User: The target is an excisionase-family DNA binding domain-containing protein from Sphingomonadaceae.

Target sequence: MHDRLLPAVMSVAEFSAWARLGKTRIYEEIASGALKTFTVGRRRLIATADAHDWLARYQCARPALRLVGRA

Starting nanobody, numbered sequentially: QVQLQESGGGLVQAGSSLRLACAATGSIISDYDVGWYRQAPGKQRGMVAIIPSDGNLDYADSVKGRFTISRDNAKNTVYLQMNSLKPEDTATYYCHAIYASYSYGYGGGAQYWGQGTQVTVSS

A model of the two together, with the target as the first chain:
């Protein structure tokens, strides 16, 4: 029912439900730089456009060029 | 910007406990979502535990009930208490911080990593 009414942004929990991925993997995607996030106040959010872009990259034949997060 | 220094790693026997510390300088750690990640040889860096600046703690399923993340704002430090250690917990443990006290703006969430501390659990 809720998938027809996607908000402009999602929380990490909402993105987890949308993407059907556990929060552990989502935090890994955030930390690697593969998933773009932003904050409003202290809430970490994922824009629905960025969620779509993430999904499109994940579906592409080029999954291997992720930033691993070595500073 | 924040600098992160991990400590508390070592070589221990299975079943032992260790406490890792991630000491922050240059900024107030409570303004960040902070996490512990670990990387074993030949593996990708994986999430262990997250303490957000606001919100609920999260743990990897493999460590739930054994590891506890906490924050001491007076010491500007985040801890990982690791109990009932297993050989599978052997890894380099990294502290990660991403800015979370930002009211606006995409791309403002700079990310910071510590240098890592080695944990080795022998059977």
């Amino acid at each position: 029912m809720h998938d027809r009414l996607l908000p402009a942004v999602m929380s990490v929990a909402e993105f987890s439900a949308w993407a059907r991925l556990g929060k552990t993997r989502i935090y890994e995607e955030i930390a690697s730089g593969a998933l773009k996030t932003f904050t409003v106040g202290r809430r970490r959010l994922i824009a629905t456009a960025d969620a779509h872009d993430w999904l499109a990259r994940y579906q592409c034949a080029r999954p291997a060029l992720r930033l691993v997060g070595r500073a | 910007q924040v600098q992160l220094q991990e400590s508390g790693g070592g070589l221990v026997q299975a079943g032992s406990s260790l406490r890792l510390a991630c000491a922050a300088t240059g900024s107030i750690i409570s303004d960040y979502d902070v996490g512990w990640y670990r990387q074993a040889p030949g593996k990708q860096r994986g999430m262990v535990a997250i303490i957000p600046s606001d919100g609920n703690l999260d743990y990897a399923d493999s460590v739930k009930g054994r590891f506890t993340i906490s924050r001491d704002n007076a010491k500007n430090t985040v801890y990982l208490q690791m109990n009932s250690l297993k050989p599978e917990d052997t890894a380099t443990y990294y502290c990660h911080a991403i800015y979370a006290s930002y009211s606006y703006g995409y791309g403002g969430g700079a990310q910071y990593w510590g240098q890592g501390t080695q944990v080795t659990v022998s059977s």

Advisor: All structures and binding effects here are computed rather than measured, so they may be mistaken.

User: True or false: the S53A, Y104G variant binds less tightly than the starting design.

Advisor: False; it is predicted to bind more tightly, and both mutations carry forward. In CDR2, position 53 grazes target R42 before and after. In CDR3, Y104 has no steady contact, while G104 brushes target T39. Binder I98 gains a backbone hydrogen bond to target R44. Neither mutation can be credited alone.

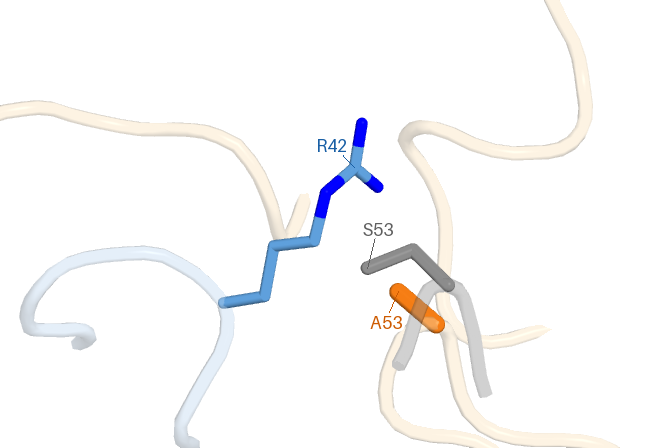
S53A near target R42, with old side chains gray, new ones orange and target residues blue. In every panel, a dashed line is a polar contact in that particular model; the description keeps to bonds found in a majority of the models.

User: Does adding Y102G and S103G leave affinity intact?

Advisor: Predicted affinity actually increases, so both are kept. Y102 only skims target T39 and G41, whereas G102 hydrogen-bonds to both through its backbone. Position 103 goes from no steady contact to brushing T39. Although binder I98 loses its new bond, the glycines probably let CDR3 lie closer to the target.

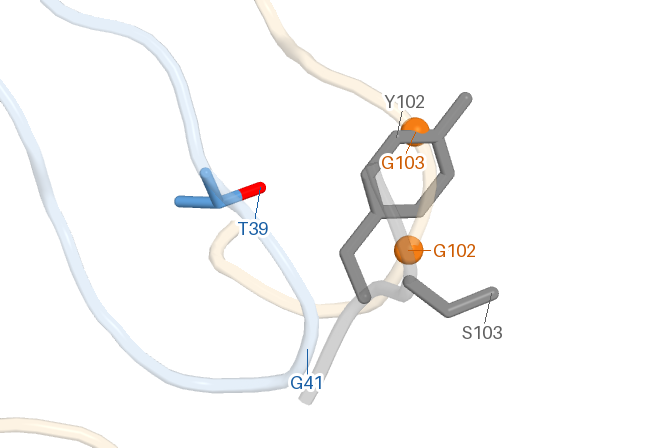
Y102G and S103G with target T39 and G41.

User: Quick question: does A53M improve binding?

Advisor: No, it is predicted to bind worse. Methionine rests against target R42, as alanine now does, but binder D31 loses its salt bridge to R42 and binder Y106 its hydrogen bond to target D50. The longer side chain may crowd this spot.

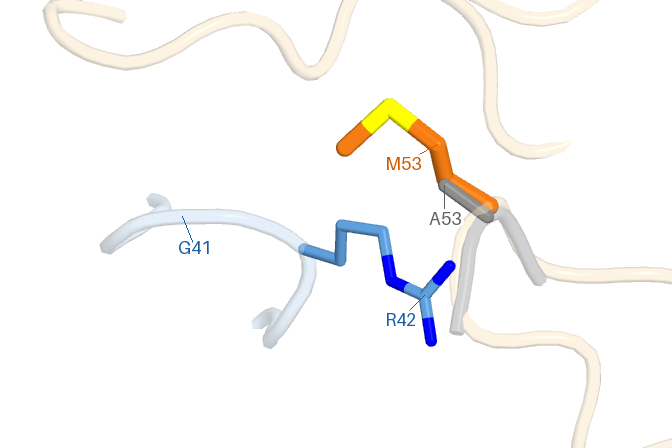
A53M with target G41 and R42.

User: True or false: I50Y with A53W strengthens binding.

Advisor: False; predicted binding gets much weaker. In CDR2, Y50 sits against target Y27 as isoleucine does, and W53 adds a hydrogen bond to target R42's backbone. However, binder D31 loses its salt bridge, and binder G102 its bond to target G41. Either large ring could be displacing the loops.

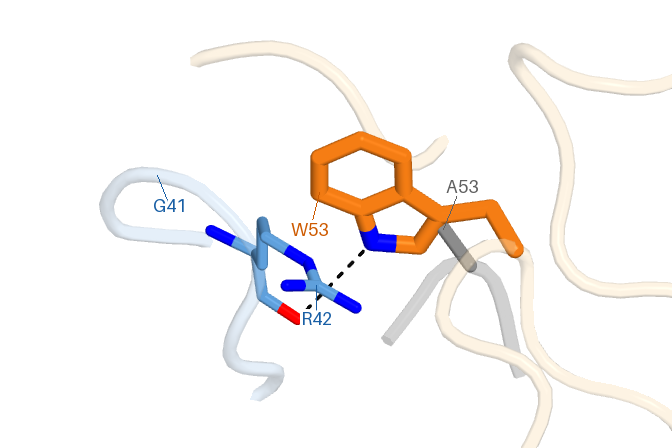
A53W with target G41 and R42.

User: Is the D33Y, Y99V variant predicted to strengthen or weaken binding?

Advisor: To weaken it greatly, with no reliable placement on the target. Both original residues hold target R44: D33 in CDR1 by a salt bridge, Y99 in CDR3 by a backbone hydrogen bond. Losing the negative charge is a plausible cause, but this pair cannot establish that.

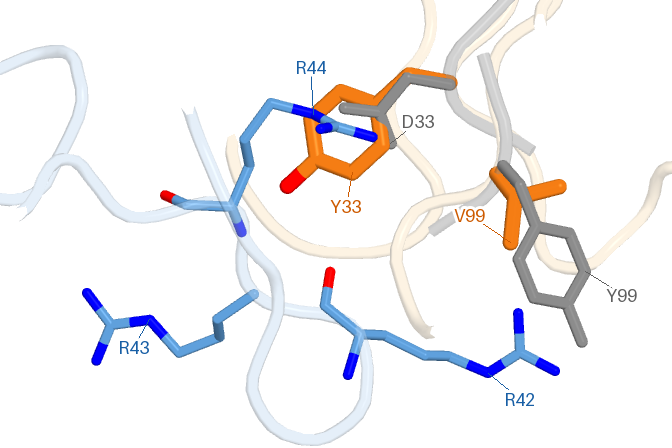
D33Y and Y99V laid onto the earlier design's pose, with target R42, R43 and R44.

User: Where does A53Q with G104N stand relative to the best design so far?

Advisor: Behind it in predicted binding. Q53 keeps contact with target R42 and adds a backbone hydrogen bond, but binder S30 and D31 both let go of that arginine. N104 loses the backbone pairing that glycine now makes with target T39, and binder G102 loses its bond to G41.

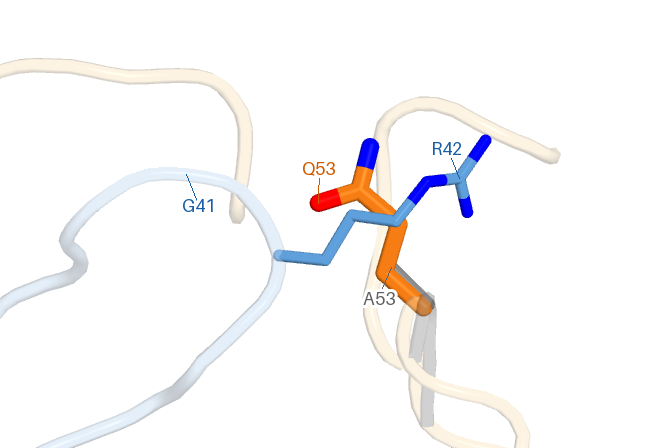
A53Q with target G41 and R42.

User: True or false: the I98D, G105D variant binds less tightly than the best design so far.

Advisor: True, according to the prediction. In CDR3, I98 leans on target R44, and D98 adds a salt bridge and a backbone hydrogen bond there. But D105 gives up glycine's light touch on target T37 and F38, and binder A53 leaves R42. The new salt bridge may not repay the cost of shielding a charge from water.

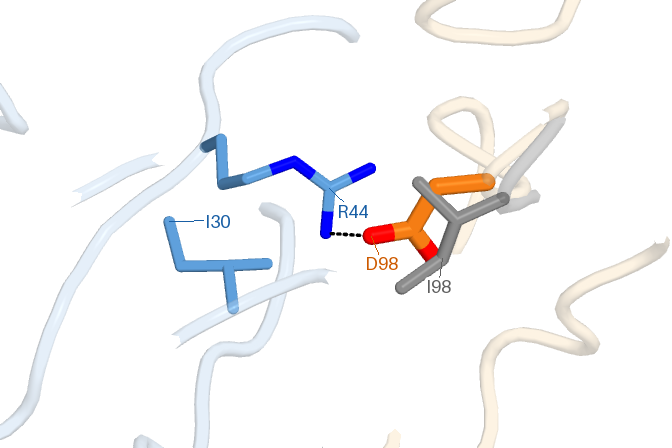
I98D with target I30 and R44.

User: Does G105V leave affinity intact?

Advisor: Yes, predicted affinity is about the same, and glycine stays. Valine also just grazes target T37 and F38, plus T39. Binder I98 regains its backbone bond to target R44 while binder G102 loses its bond to G41, possibly an even trade.

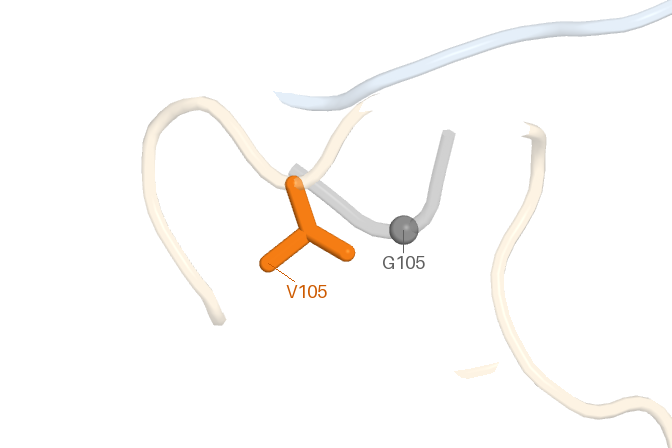
G105V, with no target residue close enough to draw.

User: Does D33S make the nanobody bind better?

Advisor: No, it is predicted to bind far worse, and no dependable bound arrangement emerges. Serine is small and polar but cannot replace the salt bridge to target R44. With both small and large uncharged replacements faring badly, that charge pair looks like an anchor.

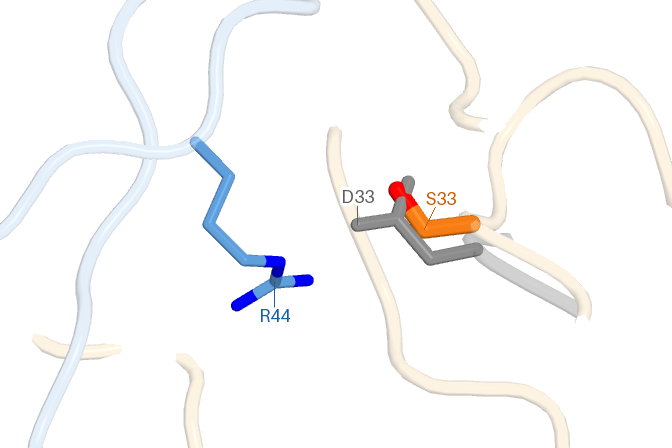
D33S with target R44.

User: True or false: I98V with G105E strengthens binding.

Advisor: False; modelled binding gets weaker. V98 still lies against target R44, and E105, like glycine, only skims the target around T37 and F38. The contacts don't explain the drop, though both variants with an acid at 105 fall behind.

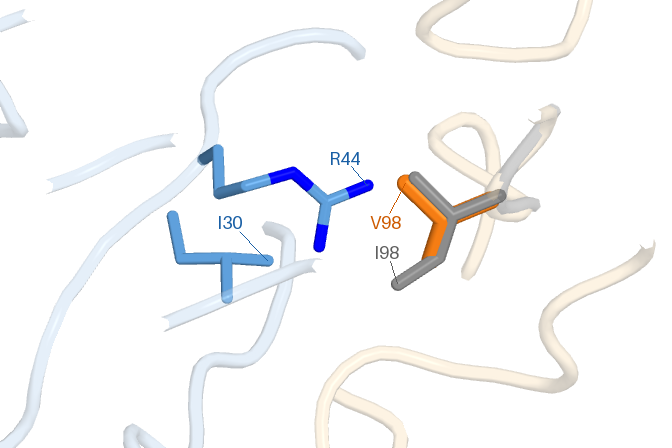
I98V with target I30 and R44.

User: Is D31T predicted to strengthen or weaken binding?

Advisor: Neither; it stays about the same, and D31 remains. Threonine gives up this CDR1 residue's salt bridge to target R42 and makes no steady contact. That bridge therefore seems dispensable, so its loss alone probably doesn't explain the setbacks with larger residues at 53.

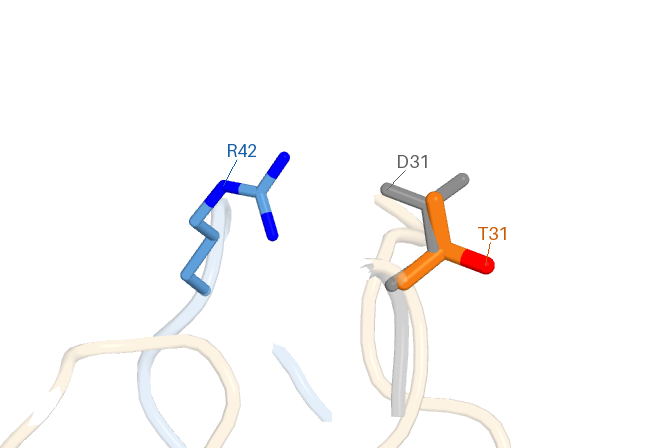
D31T with target R42.

User: How does A53G compare with the best design so far?

Advisor: It falls behind in predicted binding. Without alanine's methyl group, position 53 hardly reaches target R42, and binder D58 loses its salt bridge to target K23. Alanine appears big enough to meet the arginine yet small enough to avoid crowding.

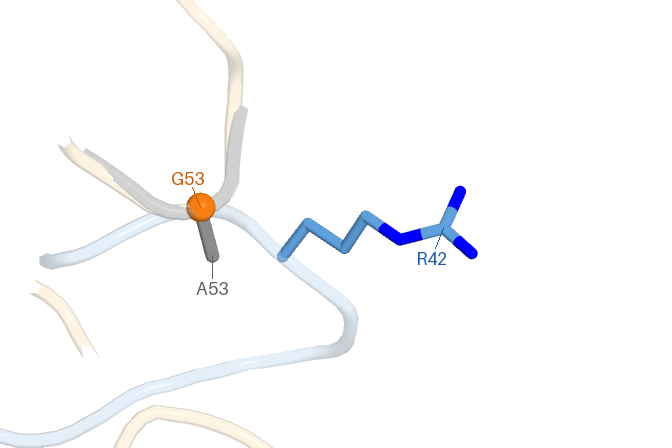
A53G with target R42.

User: True or false: the G105V, Y106L variant binds less tightly than the best design so far.

Advisor: False; predicted binding is roughly equal, so neither is kept. V105 remains at the fringe of the interface. Y106 contacts and hydrogen-bonds to target D50, whereas leucine settles against target F38, perhaps a fair hydrophobic substitute. Binder G102 again loses its bond to G41.

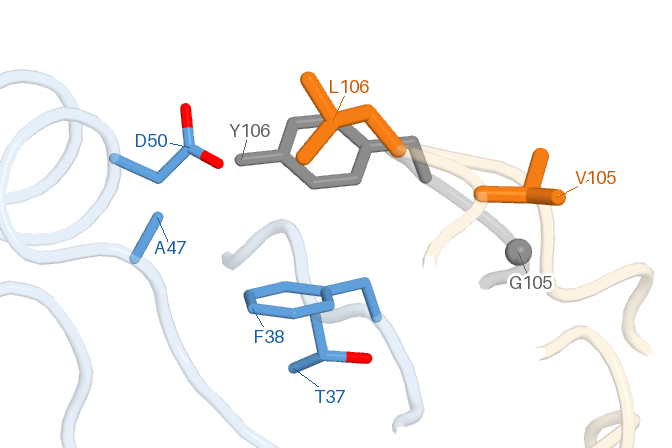
Y106L and G105V with target T37, F38, A47 and D50.

User: Does H96T leave affinity intact?

Advisor: No, predicted affinity drops. H96, at the base of CDR3, rests on A31 in a target helix, and the shorter threonine loses that contact. Binder D33 and P52 gain contact with target Y27, but framework Y37 loses its hold on Y27 and A31, and binder D58 its bridge to K23.

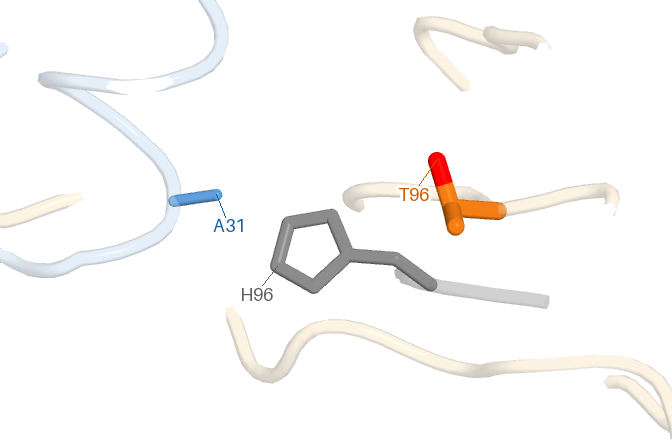
H96T with target A31.

User: Does G104T with G107W improve binding?

Advisor: No, predicted binding stays about level, and both glycines remain. T104 loses the backbone pairing with target T39. W107 lies against target K36, which glycine only brushes, and binder I98 regains its bond to R44. These gains may offset the loss.

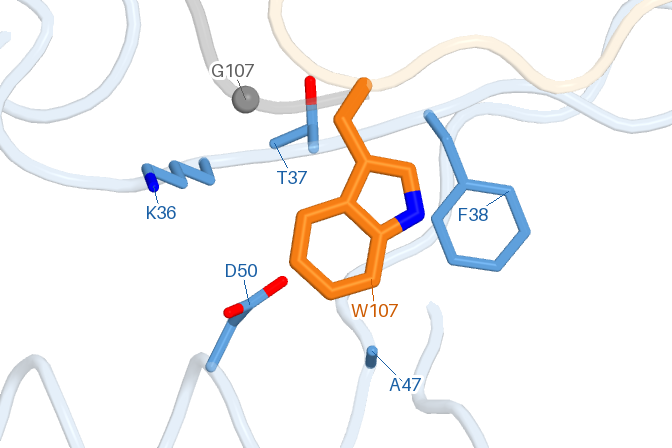
G107W, with the old binder laid onto the new pose, near target K36, T37, F38, A47 and D50.

User: True or false: S101G strengthens binding.

Advisor: True, predicted binding improves, and S101G carries forward. Either residue only grazes target T39 and G41. Elsewhere, binder D33 and P52 engage target Y27 while binder Y37 and D58 lose contacts. H96T shows the same shift with the opposite outcome, so these contacts don't explain the gain. Extra backbone freedom in CDR3 might.

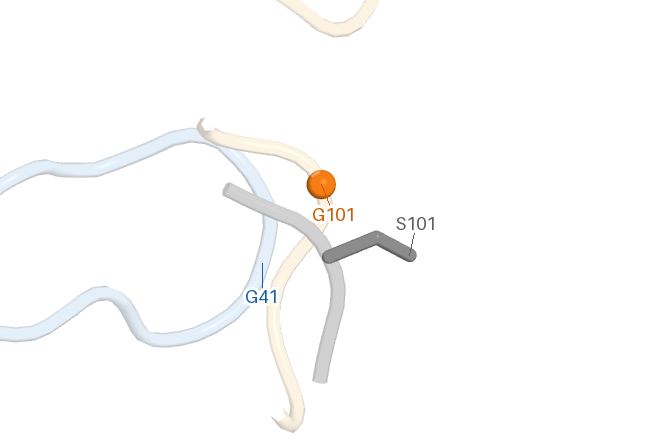
S101G with target G41.

User: Is the D54Q, I98Y variant predicted to strengthen or weaken binding?

Advisor: To weaken it greatly. In CDR2, Q54 presses on target R42, which aspartate only skims. I98 now touches target Y27 and R44; tyrosine trades Y27 for I30 and hydrogen-bonds to target T37 and R44. Binder D58 engages K23 and Y27, but binder D33 and P52 leave Y27. The ring's bulk or the lost negative charge near R42 could be responsible.

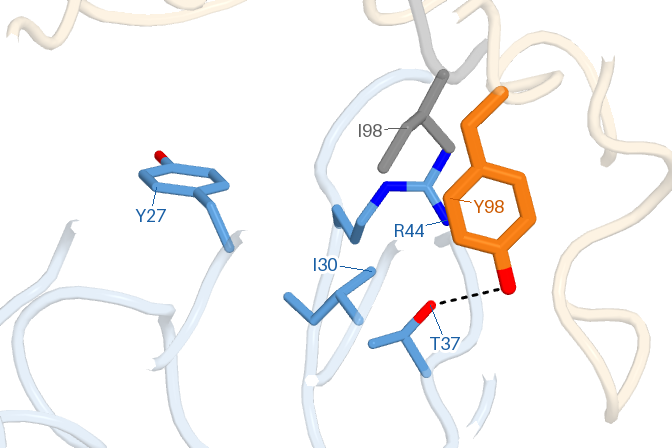
I98Y with target Y27, I30, T37 and R44.

User: Where does Y106I stand against the best design so far?

Advisor: Ahead in predicted binding, so it is kept. Y106 by now rests on target F38, while isoleucine lies against K36. Backbone pairing with target T37 passes from binder G107 and G108 to G105, and binder A100 and G103 gain backbone bonds to target T39. Isoleucine favors extended backbones, which may help the loop realign along this strand.

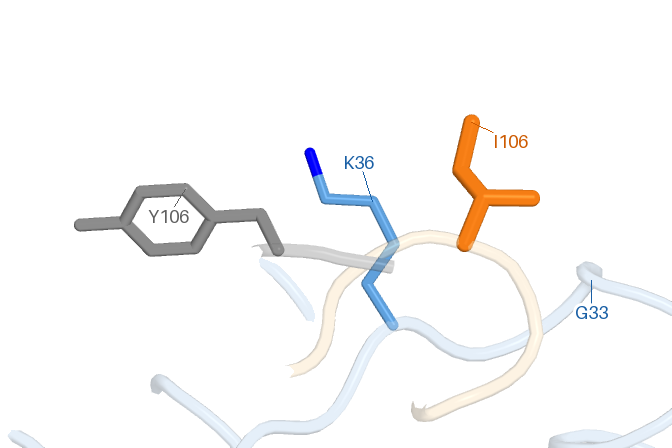
Y106I, with the old binder laid onto the new pose, near target G33 and K36.

User: True or false: the S30Y variant binds less tightly than the best design so far.

Advisor: True, it is predicted to bind less tightly. In CDR1, S30 makes a backbone hydrogen bond to target R42, and tyrosine both hydrogen-bonds to that arginine and lies against it. Binder Y37 regains its helix contacts, but binder D33 and P52 leave target Y27. The ring may nudge the nanobody into a poorer fit.

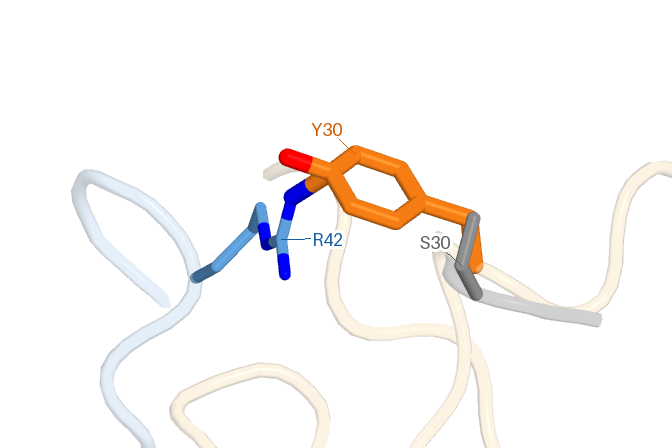
S30Y, with the old binder laid onto the new pose, near target R42.

User: Which design is best overall?

Advisor: The one combining S53A, S101G, Y102G, S103G, Y104G and Y106I. It is predicted to bind far better than the starting design, with a confidently modelled interface.

Final sequence: QVQLQESGGGLVQAGSSLRLACAATGSIISDYDVGWYRQAPGKQRGMVAIIPADGNLDYADSVKGRFTISRDNAKNTVYLQMNSLKPEDTATYYCHAIYAGGGGGIGGGAQYWGQGTQVTVSS

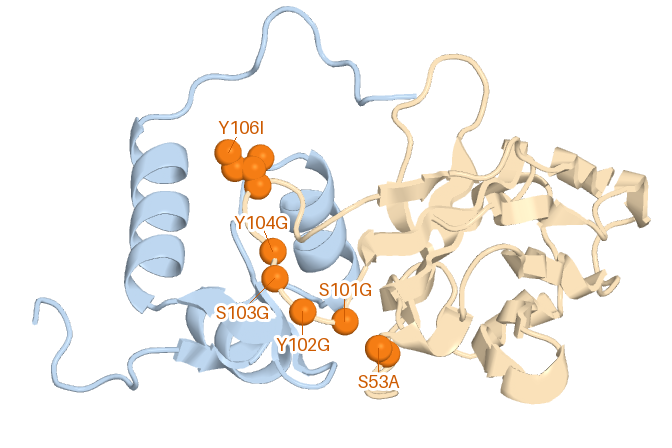
The final complex, with the target pale blue, the binder pale orange and side chains differing from the start as orange spheres.

User: What does this target want from a binder?

Advisor: Above all, the predictions favor an aspartate at binder position 33, paired with target R44. They also favor glycines at 101 to 104, which seem to let CDR3 lay its backbone along target T37 and T39, and isoleucine at 106 against target K36.

Beside target R42, alanine is the favored size at 53, while the binder's charge at 31 is optional. Histidine beats threonine at 96. Binder Y37, M47, I50 and P52 cover the target helix around Y27 and E28 with aromatic or nonpolar surface, though none is varied alone.

The predictions argue against removing D33's charge or adding bulk at 30 or 53. Replacements for I98 and acids at 105 also fare poorly, but only appear in paired mutations. Extra side-chain contacts often accompany weaker predicted binding, so this target seems to reward a close backbone fit over larger side chains.